Student: How does the starting nanobody sit on its target, the UPF0235 protein Dalk_4809 from Desulfobacterales?

Target: MMPGLVAEKDGGLVFPIKVLPRSSVNAVVGLQDGALKIKLKAPPVGGAANKMCIQFLAKTLKLPKSSIKILSGETGRSKQIMVRPREEGSKKELARLRKIIEELAV

Starting design: EVQLVESGGGLVQTGGSLRLSCTASGSISRFGSMGWYRQVPGTQYELVAGITLDGNTMYEDSVKGRFTISRDNAKNTLYLQMNSLKPEDTGMYYCAGREVDTGERSWGQGTQVTVSS

Co-folded model of the target and the binder:
């Protein structure tokens, strides 16, 4: 378990990302400066990248979009993301999510 | 094109130790993160331990406290010290690294670890 990549907070998981917009694909491409580096097709304007980021993460983590929140960095490339389990209080779902996020990093 | 080559696997008794090495043909500083995956036959690959360029480490819960990952950038080598080995640790262990610029993952060929009871 990697201290500082994924933290548990308020029944959810928090992790940093760094967005690379205007890419040819939507993909996680590893870590940069301790954050998950994520390529997104969307341009870096008008919240389009934020919407695509949430959609991409929802698909990747198998969560509804409403379970994913940008806690900070909404206007920048570096963001703090919170994800919540579909079933509140589920330790099993938190473990599943943490494993997926950590495996994206390596 | 960087190649990763694992060594240090083998047969060991329960409670024993092994040290895996993964040597790169070029600089491992090009990888933003590196790690060890393992596969028990018939299962999916699972991340055992990871380490970032900044030295932050990550461990699967079942190995935490028993395994230690480290990287030596000067020797272009990634290590996994495995202590207190259990039969459940048996599997093929793969070195992996993610290119810092592209995020493409490079894999080694694997080294077998077998822990006998």
């Amino acid at each position: 378990m990697m201290p500082g990549l994924v933290a548990e907070k308020d029944g959810g998981l928090v992790f940093p990302i760094k967005v690379l917009p205007r890419s040819s694909v939507n993909a996680v491409v590893g870590l940069q400066d301790g954050a998950l580096k994520i390529k997104l097709k969307a341009p870096p304007v008008g919240g389009a990248a934020n919407k695509m980021c949430i959609q991409f993460l929802a698909k990747t983590l198998k969560l509804p979009k409403s379970s994913i929140k940008i806690l900070s960095g909404e206007t920048g490339r570096s963001k703090q993301i919170m994800v919540r389990p579909r079933e509140e209080g589920s330790k099993k779902e938190l473990a599943r999510l943490r494993k997926i996020i950590e495996e994206l990093a390596v | 094109e960087v190649q990763l080559v694992e060594s240090g696997g083998g047969l060991v008794q329960t409670g024993g130790s092994l040290r895996l090495s993964c040597t790169a043909s070029g600089s491992i500083s090009r990888f933003g993160s590196m790690g060890w995956y393992r596969q028990v036959p018939g299962t999916q690959y699972e991340l055992v331990a990871g380490i970032t360029l900044d030295g932050n480490t990550m461990y699967e819960d079942s190995v935490k406290g028993r395994f230690t990952i480290s990287r030596d950038n000067a020797k272009n080598t990634l290590y996994l010290q495995m202590n207190s080995l259990k039969p459940e640790d048996t599997g093929m262990y793969y070195c992996a690294g993610r290119e810092v610029d592209t995020g493409e993952r490079s894999w080694g060929q694997g080294t077998q670890v077998t822990v006998s009871s």

Tutor: It mainly grips the helical end of the target chain. With each chain numbered sequentially, the binder's Ser33 in CDR1 hydrogen-bonds to the backbone of target Ala105, and Arg98 in CDR3 to that of Leu104. Its Tyr37 and Arg105 bond to the backbones of Glu103 and Val106, residues that framework Leu47 also rests against. In CDR2, Thr52 touches target Leu31, Asn56 touches Met2, and Met58 meets Met2 and Ala105. All structures and outcomes here are computed, and none has been confirmed by experiment.

Student: What does T52S do?

Tutor: It is expected to enhance affinity greatly. Serine lies against target Leu31 just as threonine does, but elsewhere the binder's Asp54 gains a hydrogen bond to the backbone of target Asp33, and its Arg105 settles against Val106. Dropping a methyl group may let CDR2 sit more comfortably. This mutant becomes the parent.

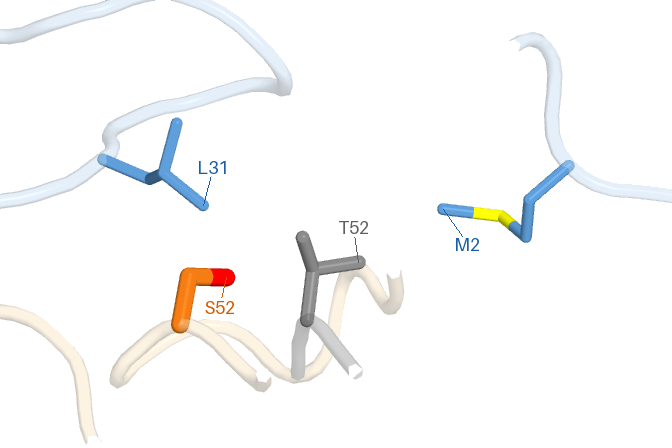
T52S beside target Met2 and Leu31, with the old side chain in gray, the new one in orange and target residues in blue. These views use one predicted model apiece and draw its polar contacts as dashes; the description keeps to bonds found in a majority of the models.

Student: And G32D, in CDR1?

Tutor: That mutant is a much poorer predicted binder. The glycine only grazes target Val29, Gly30 and Leu31, while aspartate forms a salt bridge with target Lys37. The bridge may not repay the cost of crowding a charge against that strand, or of losing glycine's flexibility.

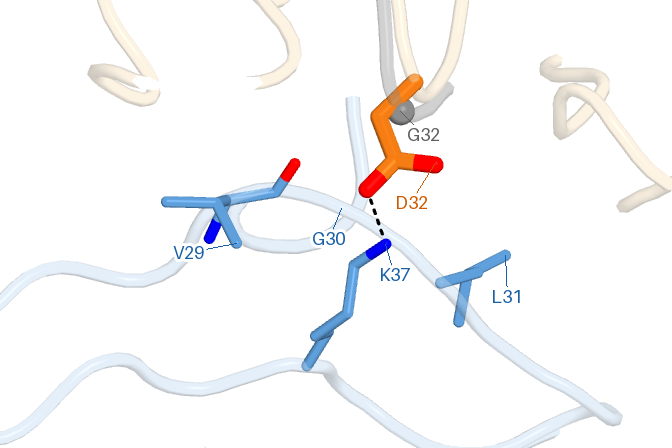
G32D with target Val29, Gly30, Leu31 and Lys37.

Student: How does M58Y fare?

Tutor: It is expected to reduce affinity. In the parent, Met58 lies against target Leu5 and Glu102. Tyrosine keeps touching Glu102 and hydrogen-bonds to it, but gives up Leu5. A flexible, nonpolar chain seems to fit this spot better than a rigid ring.

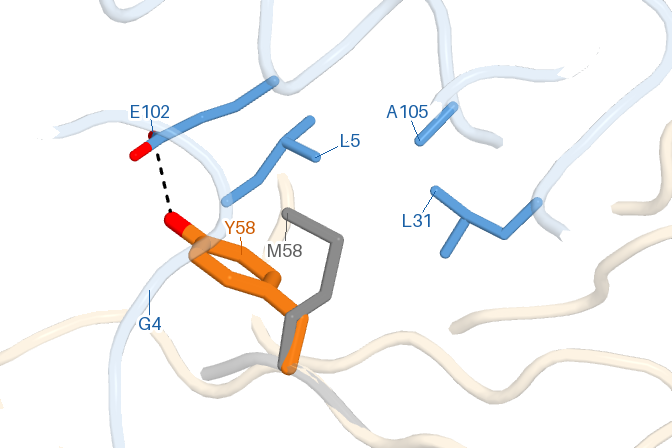
M58Y with target Gly4, Leu5, Leu31, Glu102 and Ala105.

Student: What about G32M+T102L?

Tutor: A large reduction in affinity is expected. The binder's Gly32 skims target residues 29 to 31, and its Thr102 skims Val25, Ala27 and Val29. The mutant has no reliable placement, so its contacts can't be read and neither swap can be singled out. Still, both replacements of Gly32 appear in poorer designs, which hints at little room there.

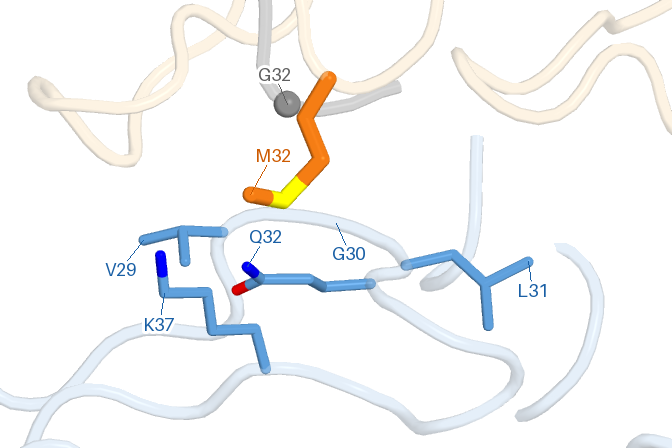
G32M with target Val29, Gly30, Leu31, Gln32 and Lys37.

Student: What happens with S33D+R98A?

Tutor: The pair gives a far poorer predicted binder, with no trustworthy docking. In the parent, Ser33 bonds to the backbone of target Ala105, while Arg98 bonds to those of Glu103 and Leu104 and leans on Leu104 and Val106. A helix end exposes carbonyl oxygens, which suit hydrogen-bond donors and positive charge. Alanine offers neither and aspartate could be repelled, though their shares can't be separated.

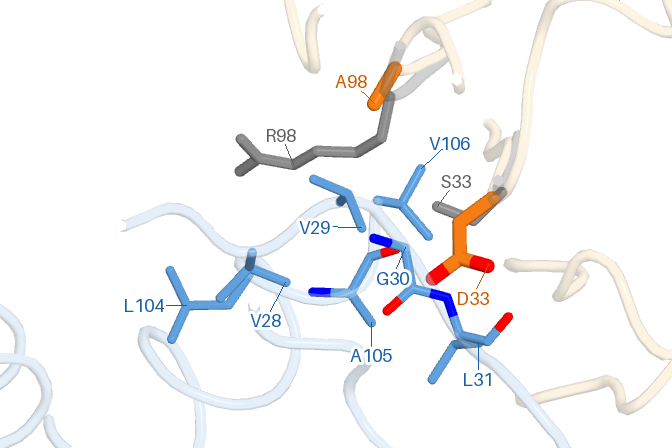
S33D+R98A laid onto the parent's pose, with target Val28 to Leu31 and Leu104 to Val106.

Student: And N56E, in CDR2?

Tutor: Predicted affinity is essentially unchanged. Asn56 rests on target Gly34, whereas glutamate lies against target Asp33 and bonds to the backbones of both. Meanwhile the binder's Asp54 loses its bond to Asp33, so gain and loss may cancel. The parent keeps asparagine.

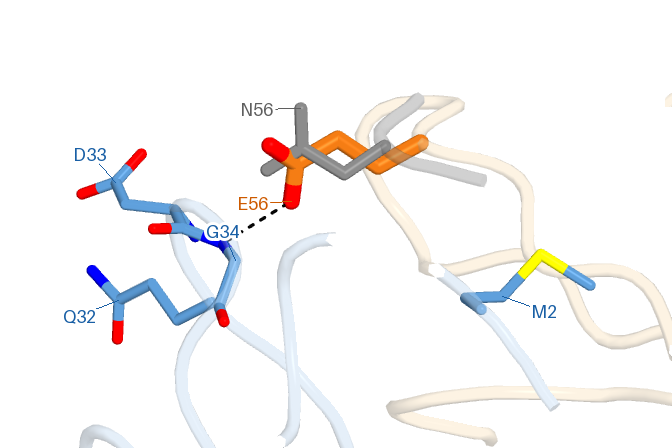
N56E with target Met2, Gln32, Asp33 and Gly34.

Student: How about R98A+G103A?

Tutor: Together they are expected to reduce affinity sharply, and the binder's position becomes uncertain. Alanine cannot supply Arg98's bonds to the helix end. The binder's Gly103 only brushes target Ala27, Val28 and Val29, so a methyl there might crowd the strand or bend CDR3, but this mutant doesn't isolate that effect.

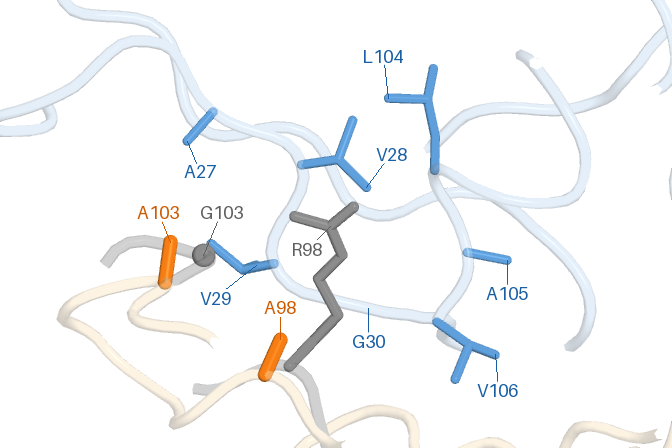
R98A+G103A laid onto the parent's pose, with target Ala27 to Gly30 and Leu104 to Val106.

Student: What does A96E do?

Tutor: It makes a much poorer predicted binder. Ala96, at the base of CDR3, has only a faint contact with target Val106, and with glutamate no dependable arrangement emerges. A long acidic chain may be unwelcome near that nonpolar side chain and the nearby carbonyls.

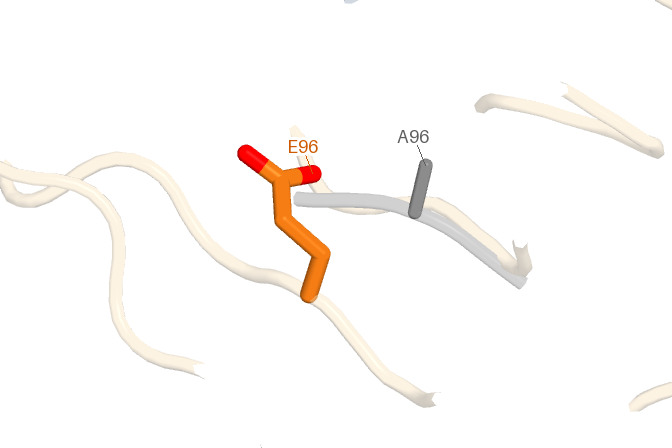
Close-up of A96E, with no target residue near enough to be drawn.

Student: And G50M+E99D?

Tutor: This pair is expected to enhance affinity. Gly50 in CDR2 hardly reaches target Val106, but methionine nestles against Met2, Leu31, Ala105 and Val106. Binder position 99 just grazes Val29 with either acid. In the framework, Glu60 gains a bond to the backbone of target Met1, and Asp61 meets Pro3. Filling a nonpolar hollow is the likelier explanation, though neither swap is seen alone. Both go forward in the new parent.

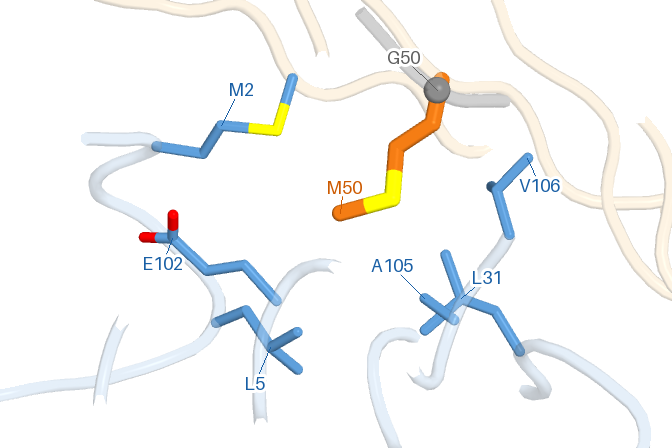
G50M with target Met2, Leu5, Leu31, Glu102, Ala105 and Val106.

Student: What comes of S52F+R105K?

Tutor: A far poorer predicted binder, with no convincing fit to the target. In the parent, Ser52 touches target Leu31, and Arg105 lies against Val106 while bonding to the backbones of Glu103 and Val106. Phenylalanine may be too big where serine outdoes threonine. Lysine keeps the charge but lacks arginine's broad fan of hydrogen-bond donors. Either could be responsible.

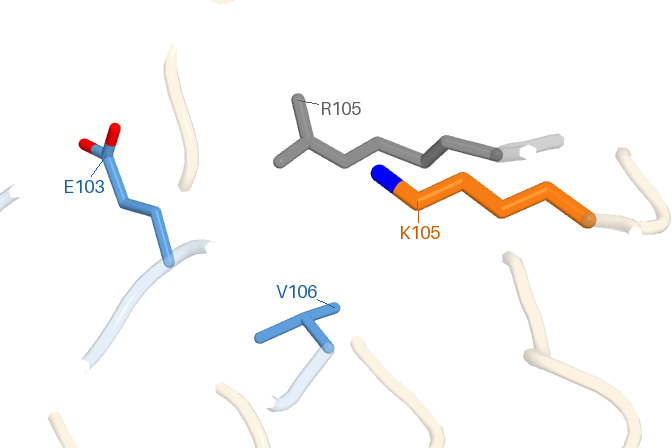
R105K with target Glu103 and Val106.

Student: What about G97Y+R98S?

Tutor: Those swaps are expected to reduce affinity substantially. Tyrosine, like glycine, scarcely contacts target Val106. Ser98 bonds to the backbone of Val29, leaving behind arginine's contacts with Glu103, Leu104 and Val106. The binder's Met58 gains contact with Met2, and its Arg105 a bond to Leu104. However, its Tyr37 and Tyr45 lose bonds to target Val106 and Lys99 respectively, and Asp61 leaves Pro3. The grip on the helix appears to loosen overall.

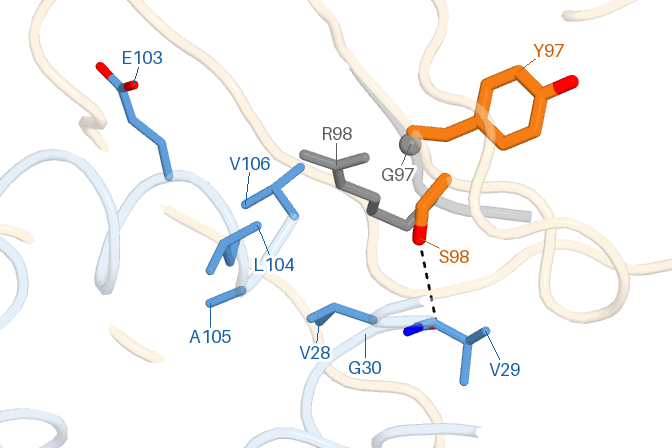
G97Y+R98S with target Val28 to Gly30 and Glu103 to Val106.

Student: How does A96R do?

Tutor: It is a poorer predicted binder. The new arginine rests on target Val106, which alanine barely reaches, but its neighbors rearrange. Arg98 trades its bond to Glu103 for one to the Val28 backbone and contact with Val29, and Arg105 loses its bonds to Glu103 and Val106. Since glutamate also does badly at position 96, size may matter whatever the charge.

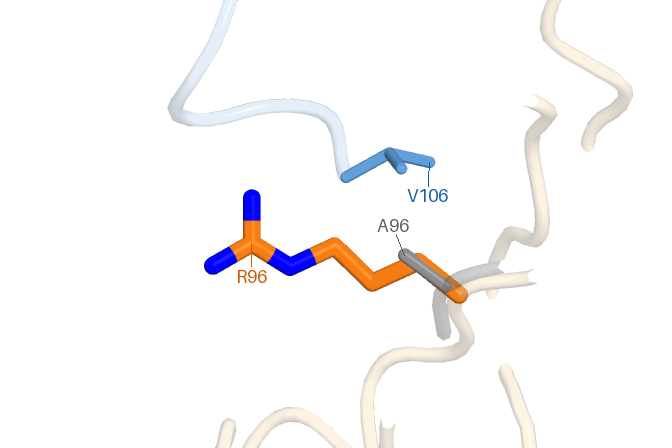
A96R with target Val106.

Student: And S33G+R98A?

Tutor: Expect a steep reduction in affinity, with no well-defined complex. Glycine removes the side chain of Ser33, which touches target Gly30 and bonds to the Ala105 backbone. Alanine removes Arg98's reach to Glu103, Leu104 and Val106. That plausibly releases two neighboring holds on the helix end at once.

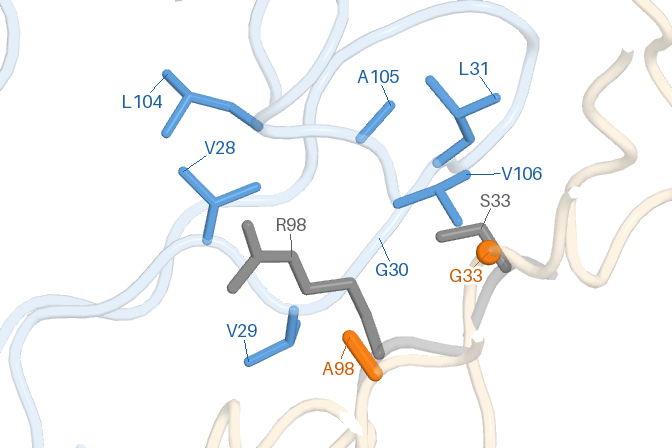
S33G+R98A laid onto the parent's pose, with target Val28 to Leu31 and Leu104 to Val106.

Student: What does R98A do alone?

Tutor: It is expected to reduce affinity, though less severely than the pairs containing it. Alanine loses the bonds to target Glu103 and Leu104 and only skims Val29, Ala105 and Val106, while the binder's Leu47 picks up contact with Glu103. The comparison suggests that S33G adds harm of its own. So may S33D and G103A, although they sit on an earlier parent.

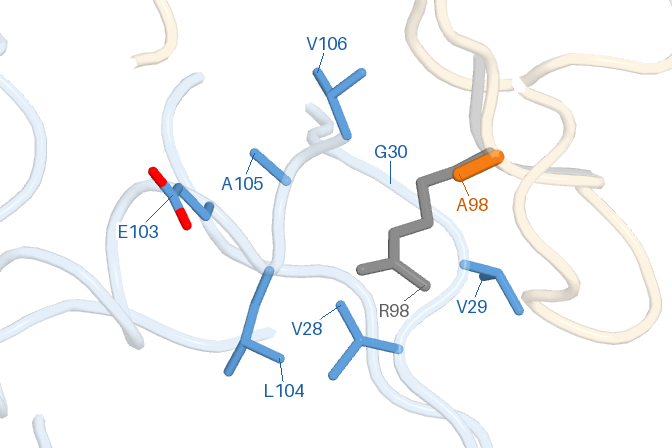
R98A with target Val28 to Gly30 and Glu103 to Val106.

Student: What about S33Q?

Tutor: The mutant is a much poorer predicted binder and can't be placed reliably. Serine fits between target Gly30 and the Ala105 backbone. Glutamine can donate hydrogen bonds too, but is probably too long for that gap. Taken with the aspartate and glycine mutants, this points to a small hydroxyl side chain here.

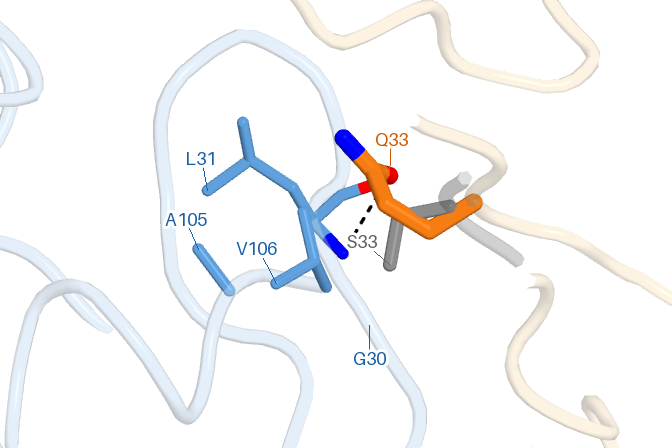
S33Q with target Gly30, Leu31, Ala105 and Val106.

Student: And R98S alone?

Tutor: Affinity is expected to fall greatly, and the docking is again uncertain. Serine, like alanine, lacks the length and charge with which arginine engages target Glu103, Leu104 and Val106. This swap could therefore account for the drop with G97Y+R98S. The contacts don't explain why serine fares worse than alanine.

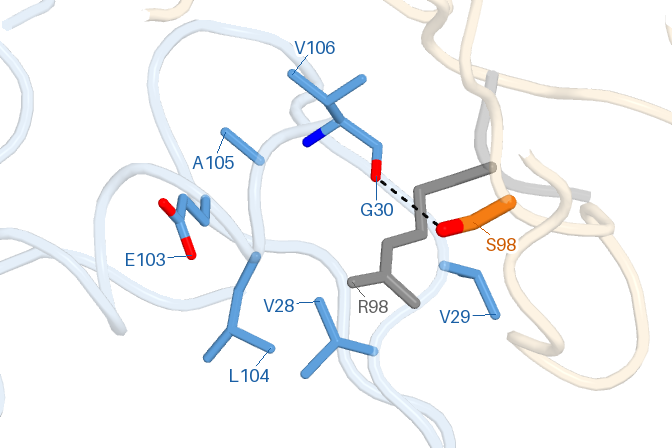
R98S with target Val28 to Gly30 and Glu103 to Val106.

Student: Which design comes out best overall?

Tutor: The one carrying G50M+T52S+E99D. It is a far better predicted binder than the start, and its interface is modelled with confidence.

Final design: EVQLVESGGGLVQTGGSLRLSCTASGSISRFGSMGWYRQVPGTQYELVAMISLDGNTMYEDSVKGRFTISRDNAKNTLYLQMNSLKPEDTGMYYCAGRDVDTGERSWGQGTQVTVSS

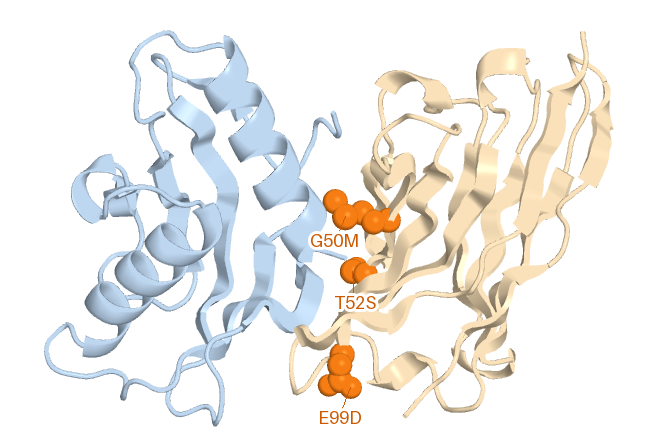
The whole final complex, with the target in pale blue, the binder in pale orange and the side chains that differ from the start as orange spheres.

Student: So what does this target want from a binder?

Tutor: The predictions favor hydrogen-bond donors around the exposed backbone of target Glu103 to Val106. On the binder, that means arginine at 98 and a small serine at 33, supported by Tyr37 and Arg105, though the evidence for those two is less direct.

Next to them, the predictions favor flexible nonpolar side chains. Met50 fills the space among target Met2, Leu31, Ala105 and Val106, Met58 covers Leu5, and a small Ser52 sits beside Leu31. At the edges, the binder's Glu60 and Asp61 hold target Met1, and its Asp101 forms a salt bridge with Lys39, though no swap probes these. Position 56 accepts asparagine or glutamate.

They disfavor shortening Arg98, enlarging Gly32, Ser33 or Ala96, and putting tyrosine at 58. A new salt bridge or hydrogen bond is not enough in itself: the favored designs add packing while keeping the hold on the helix end.